# Antibody Fv variants against a putative pterin-4-alpha-carbinolamine dehydratase

Target, a putative pterin-4-alpha-carbinolamine dehydratase from an unclassified Methyloversatilis: MDAHELAQQHCTPQKGAHKRLTGDTLTTHLRSVPGWIEMDNHISKDFQFADYAQVVEFVNQVAALAAAEDHHPDIMFGFNRVRVVFTTHSVRGVSINDLICAARIEAMRNL

Starting Fv: VH: QVQLVQSGAEVKKPGASVKVSCKAFGYTSTNSLMHWVRQAPGQGLEWVGWINPNSGNTNYAQKFQGRVTMTRDTSISTAYMELSRLRSDDTAVYYCARLQIDPELELIWGQGTMVTVSS VL: DIQMTQSPSSVSASVGDRVTIACRASESVTTDLNWYQQRPGKAPQLLIYAASTLLSGVPSRFSGSGSGTDFTLTINSLQPEDFATYYCQQSFHRTRTFGGGTKLEIK

Co-folded model of the target and the binder:
């Protein structure tokens, strides 16, 4: 499933261990969202910006997307960078929802 | 379906200002930027800037700094681009464009507004 | 602002030909590079974002590749509807910039 296909989907409730993405399946999906890495059952990406006004703009865009999908990241940001971190607590790891939101962020930031 | 509808053509003299509007119909809660892009007759595309319709934050191409102002009125889902101190090489079609993610990912364009600057 | 250079500025080709269009950025834009098609008298349309991601409804004969500073758009087996002007555009920097365009003409 490529980045465009992921970005077209919407987050849905994910329950049960069979919804958790691991191993080769997770690695294959991560290739569709360049710069997103898996660590400790979370996926994250760091974003760089020229100034704090752009940081605030991006943070607000991510927050609005998360609210619309009802799937929320942790967002850490400073003067010129933002880290966005997704996980899915109900599967105790990464689910397709985390990849969908990553792909939607990538579409949003490029257009 | 989502549509962007722009104000009508304008004819201006050098030194005047023009304000072009872009009204969004059928838009969802997507927090996407509104871009302004112009194209002089027979020429390529030129990015003018963007505005975030929710926050009002803007960013302009260096060429237009000090001459362009982008604003919005959220109560009528309308964005505006105002270009001041017009000169003949500002003659162009001005487009607004915005990302739609739902129901299908697409960059939606307004129909364009011809601005003619002549003495 | 990041300068985007397209080559060639125009190309003549026949239906069924393979065409490649190059786009070079003055500094790295990572994969934040988009491709647009514009038919005469029409607004531009997005074909590809993030260097290689095709939008729905874009024929599979279109493909994009590259990263950093060098990018290509490839059209395999040209169709009559593909004769248009093509633009690259970087979205890495807050101030977007377009390439100068490549006009694809029927031979």

Binder residues carry H: for the heavy chain or L: for the light chain, and target residues have no prefix. Numbering is sequential along each chain. All structures are computed, so every effect on binding is a prediction, not a measurement.

The site centres on the target's C-terminal stretch, Arg104 to Leu111, which both chains contact. CDR-H1 and CDR-H2 also meet the helix bearing Glu57 and Gln61, while CDR-L2 and CDR-H3 reach the N-terminal segment, Ala3 to His10. Each design is built on the best one so far, called the baseline, and compared with it.

## 1. H:His35Leu

The modelled interaction gets much weaker. In the starting Fv, H:His35 of CDR-H1 hydrogen-bonds to the Leu111 backbone. A leucine side chain cannot make this bond, a plausible cause, although the mutant has no reliable pose to inspect.

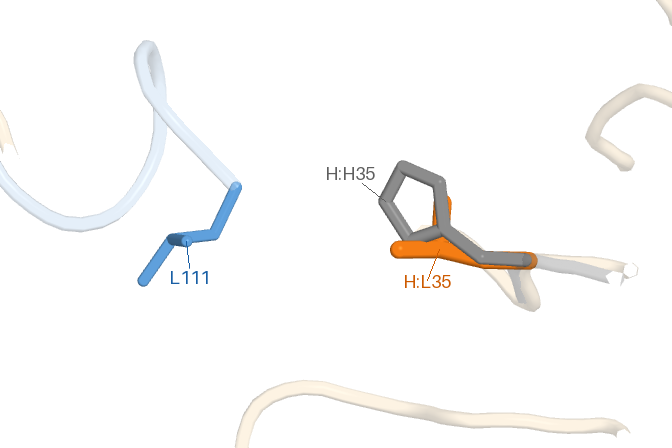
H:His35Leu beside Leu111, with the old side chain in gray, the new one in orange and the target in blue. The close-ups each come from a single predicted structure, whose polar contacts are dashed; the text counts only contacts that most of the models share.

## 2. H:Ile101Val

The modelled interaction is essentially unchanged, and isoleucine stays. H:Ile101 of CDR-H3 rests against Arg104, which the shorter valine only grazes. Neither this nor a lost bond from L:Ser91 to the Asn110 backbone has an evident cost.

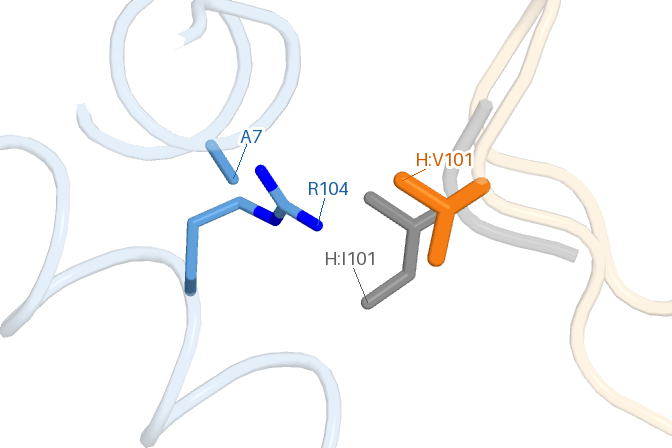
H:Ile101Val with Ala7 and Arg104.

## 3. H:Ile101Leu

This mutation strengthens the modelled interaction and enters the baseline. Leucine lies against Arg104 just as isoleucine does, so the contacts do not explain the gain. Branching farther from the backbone may fit this surface better.

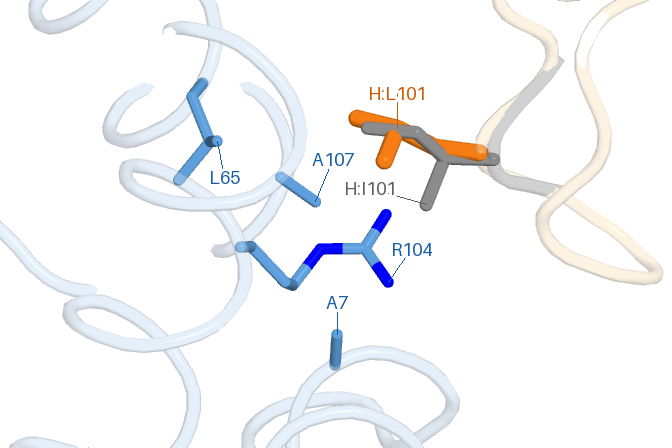
H:Ile101Leu among Ala7, Leu65, Arg104 and Ala107.

## 4. H:Ser32Asp/L:Arg96Tyr

The pair makes the modelled interaction much weaker, and the complex cannot be placed with confidence. In the baseline, H:Ser32 only brushes Gln61, while L:Arg96 of CDR-L3 hydrogen-bonds to the Arg109 backbone. Removing that donor or adding a carboxylate near the interface could each be responsible.

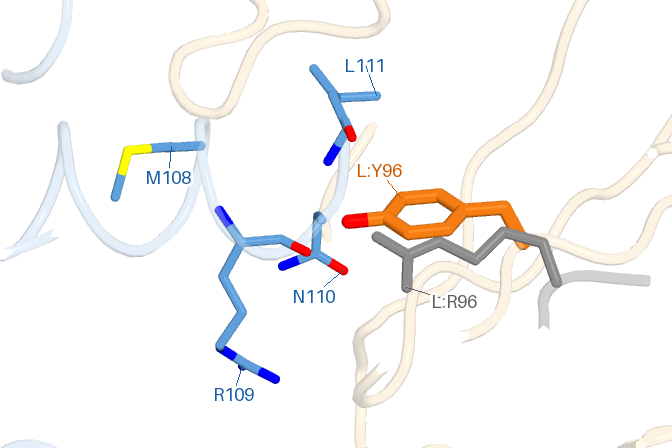
L:Arg96Tyr laid onto the baseline pose, with Met108 to Leu111.

## 5. H:Leu105Thr/L:Tyr49His

A weaker modelled interaction results. H:Leu105 of CDR-H3 contacts His4 and Gln8 and bonds to Gln8 through its backbone, whereas threonine merely skims Ala107. At framework position L:49, histidine keeps tyrosine's contact with Ala107 but not with Leu111, and the H:His35 bond to Leu111 also disappears. New packing elsewhere apparently fails to compensate, and either mutation may be the cause.

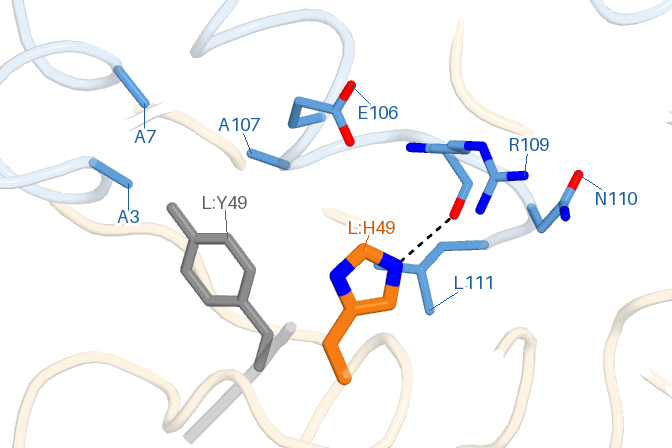
L:Tyr49His with Ala3, Ala107, Asn110 and Leu111.

## 6. H:Asp102Gly/L:Thr53Val

The modelled interaction weakens. H:Asp102 of CDR-H3 forms a hydrogen bond to His10 and a salt bridge with Arg104, and glycine makes neither. In CDR-L2, valine retains threonine's contact with Ala3 and exchanges His4 for Pro34. The lost polar contacts are a likely cost, though this design does not isolate them.

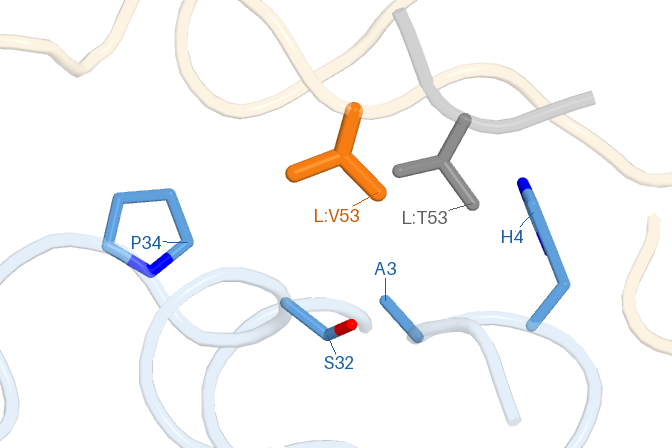
L:Thr53Val with Ala3, His4, Ser32 and Pro34.

## 7. H:Asn57His/H:Leu99Phe

Together these mutations weaken the modelled interaction sharply. Histidine in CDR-H2 gives up asparagine's hydrogen bond to Glu57. Phenylalanine in CDR-H3 adds Ala107 to leucine's contacts with Met108 and Leu111, but L:Tyr49 loses touch with Leu111. The ring may crowd the C-terminus, the missing bond may matter, or both.

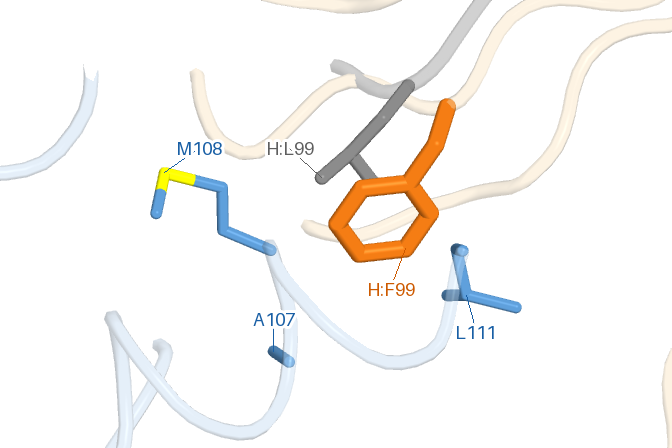
H:Leu99Phe with Ala107, Met108 and Leu111.

## 8. H:Leu105Tyr/L:Leu54Ile

The modelled interaction is far weaker than the baseline's. Tyrosine still meets His4 and bonds to the Ala107 backbone, but leucine's contacts with Gln8 are gone. Position L:54 hardly reaches His4 with either residue. The Leu111 backbone switches partner from H:His35 to L:Arg96, and hydrogen bonds to Gln61 and Glu57 drop out, suggesting a shift across the interface.

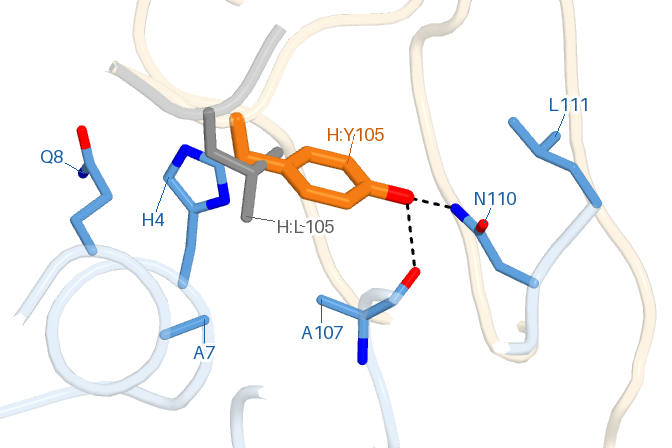
H:Leu105Tyr with His4, Gln8, Ala107 and Leu111.

## 9. L:Ser91Ala

The modelled interaction holds about level, and the baseline keeps serine. L:Ser91 of CDR-L3 hydrogen-bonds to both the backbone and side chain of Asn110, while alanine preserves only the packing. These bonds seem dispensable, perhaps because L:Asp32 and L:Asn34 also engage Asn110.

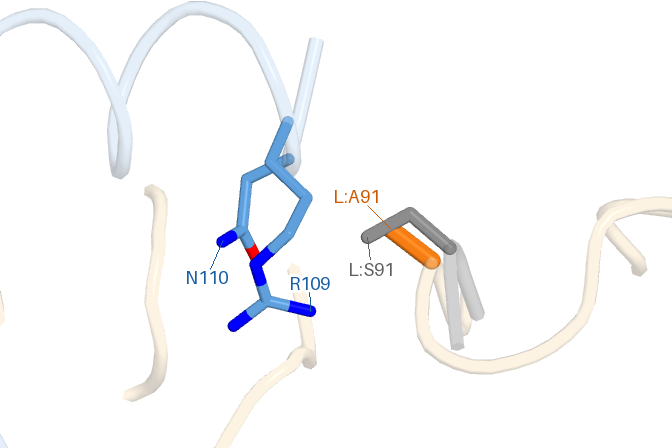
L:Ser91Ala beside Arg109 and Asn110.

## 10. L:Tyr49Val

With valine, the modelled interaction gets much weaker. L:Tyr49 lies against Ala107 and Leu111, a nonpolar patch that a short, branched side chain probably cannot cover. The mutant gives no dependable pose, so this reading rests on the baseline.

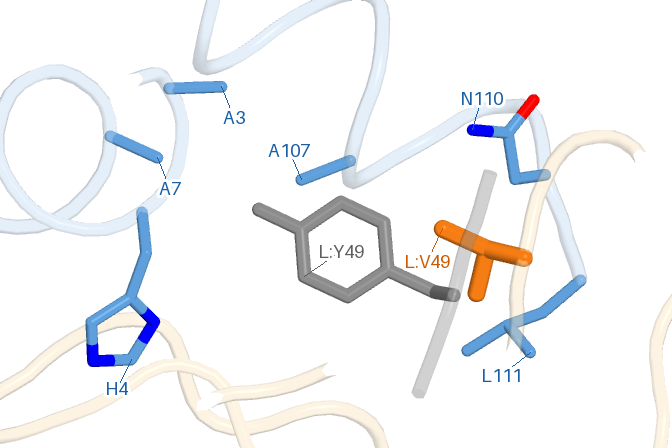
L:Tyr49Val with Ala3, His4, Ala107 and Leu111.

## 11. L:Asp32Gln/L:Arg96Glu

This design greatly weakens the modelled interaction and leaves the pose uncertain. L:Asp32 of CDR-L1 forms a salt bridge with Arg109 and a hydrogen bond to Asn110, and neutral glutamine cannot keep the bridge. Glutamate at L:96 replaces a donor to the Arg109 backbone with a negative charge near the target's C-terminus. Either change could be damaging.

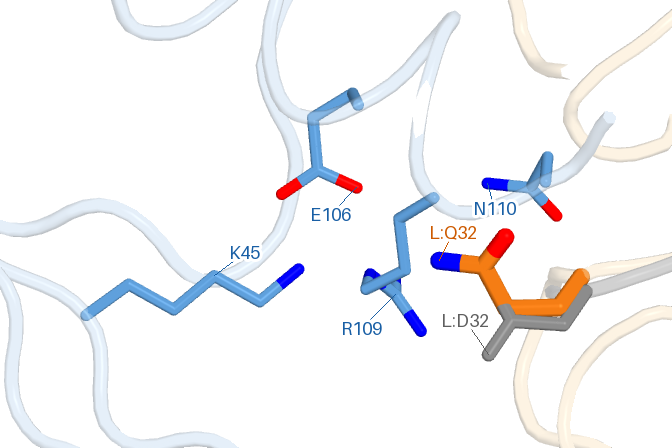
L:Asp32Gln laid onto the baseline pose, with Lys45, Glu106, Arg109 and Asn110.

## 12. H:Asp102Gly

On its own, this mutation weakens the modelled interaction. The links to His10 and Arg104 give way to a marginal contact with Gln8, and H:Ser55 loses its bond to Glu57. Glycine could therefore account for design 6, probably through the missing carboxylate and possibly through a looser loop.

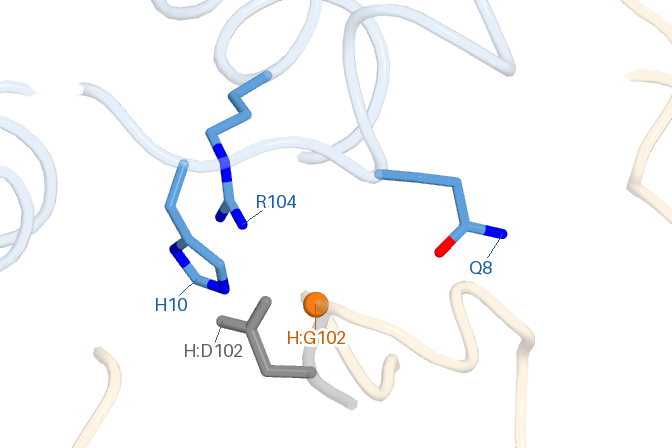
H:Asp102Gly with Gln8, His10 and Arg104.

## 13. L:Arg94Phe

The modelled interaction gets much stronger, and the mutation joins H:Ile101Leu in the baseline. L:Arg94 of CDR-L3 forms a salt bridge with Asp51 and touches Gln54, whereas phenylalanine nestles against Phe49, Gln54 and Glu57. Covering the target's aromatic ring and nearby side-chain carbons appears to be worth more than the ion pair, which must compete with water. The gain comes despite a lost backbone bond from H:Asn31 to Gln61.

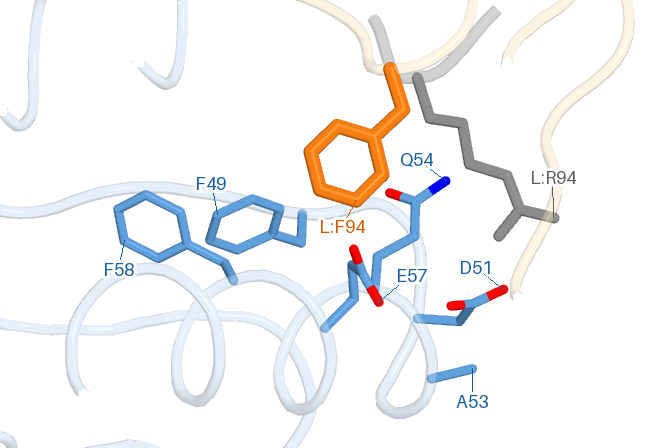
L:Arg94Phe among Phe49, Asp51, Gln54 and Glu57.

## 14. H:Leu33Lys/L:Phe92Asn

A stronger modelled interaction follows, and both mutations are carried forward. H:Leu33 of CDR-H1 makes only glancing contact with Glu57, Gln61 and Leu111, while lysine's long, amine-tipped side chain hydrogen-bonds to the Met108 backbone. Neither residue at L:92 contacts the target consistently. The new bond is a possible explanation, but the two contributions are not separated.

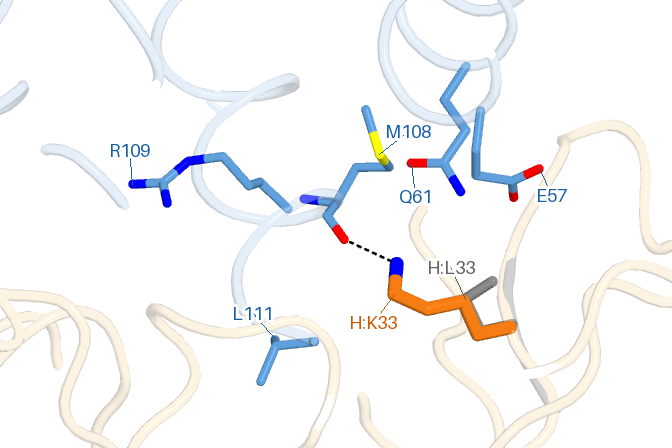
H:Leu33Lys with Glu57, Gln61, Met108 and Leu111.

## 15. L:Phe94Ser

Serine leaves the modelled interaction much weaker. It bonds to Asp51 through both backbone and side chain and touches Ala53 and Gln54, but the ring's packing against Phe49 and Glu57 is lost. H:Lys33 leaves Met108 for a salt bridge with Glu57, which loses its bonds to H:Asn52 and H:Asn57. As with arginine, polar contact with Asp51 seems a poor substitute for aromatic packing.

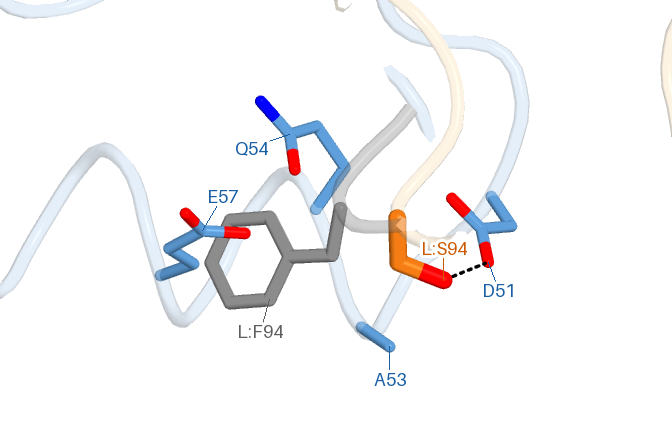
L:Phe94Ser with Asp51, Ala53, Gln54 and Glu57, the baseline binder laid onto the new pose.

## 16. H:Asn59Asp/L:Tyr49Phe

The modelled interaction gets weaker. H:Asn59 of CDR-H2 scarcely reaches Gln54, and aspartate has no lasting contact. Phenylalanine preserves tyrosine's packing against Ala107 and Leu111. The clearer losses lie elsewhere, in the bonds from H:Lys33 to Met108 and from L:Asp32 to Asn110. The added charge or the missing hydroxyl may act indirectly, and the contacts do not show which.

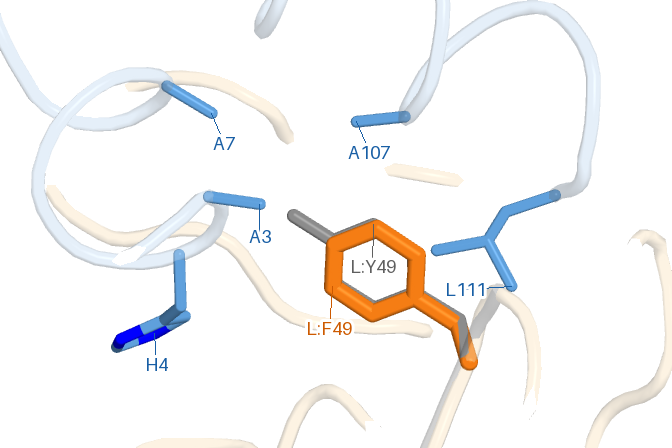
L:Tyr49Phe with Ala3, His4, Ala107 and Leu111.

## Final design and target preferences

Design 14 is the best overall. It carries H:Leu33Lys/H:Ile101Leu/L:Phe92Asn/L:Arg94Phe, its interface is confidently predicted, and its modelled interaction is much stronger than that of the starting Fv.

Final Fv: VH: QVQLVQSGAEVKKPGASVKVSCKAFGYTSTNSKMHWVRQAPGQGLEWVGWINPNSGNTNYAQKFQGRVTMTRDTSISTAYMELSRLRSDDTAVYYCARLQLDPELELIWGQGTMVTVSS VL: DIQMTQSPSSVSASVGDRVTIACRASESVTTDLNWYQQRPGKAPQLLIYAASTLLSGVPSRFSGSGSGTDFTLTINSLQPEDFATYYCQQSNHFTRTFGGGTKLEIK

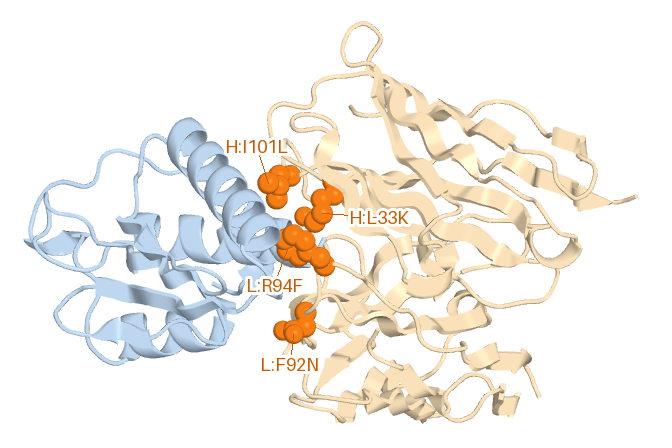
The final complex, with the target in pale blue, the binder in pale orange and the mutated side chains as orange spheres.

The predictions favor a binder that surrounds the target's C-terminus. H:Lys33, L:Arg96 and H:His35 offer hydrogen bonds to the backbones of Met108, Arg109 and Leu111, and acidic L:Asp32 pairs with Arg109. H:Leu99 and the ring of L:Tyr49 cover Leu111. Within this group, single mutations support only H:His35 and L:Tyr49, and the evidence for the rest comes from pairs.

Around that core, the predictions favor an aromatic ring at L:94 against Phe49, a carboxylate at H:102 for His10 and Arg104, and leucine over isoleucine or valine at H:101. Either serine or alanine serves at L:91. They disfavor leucine at H:35, a small side chain at L:49, glycine at H:102, and trading the L:94 ring for polar contacts with Asp51. Less certainly, they also disfavor bulky rings at H:99 and H:105 and removing the charges at L:32 and L:96.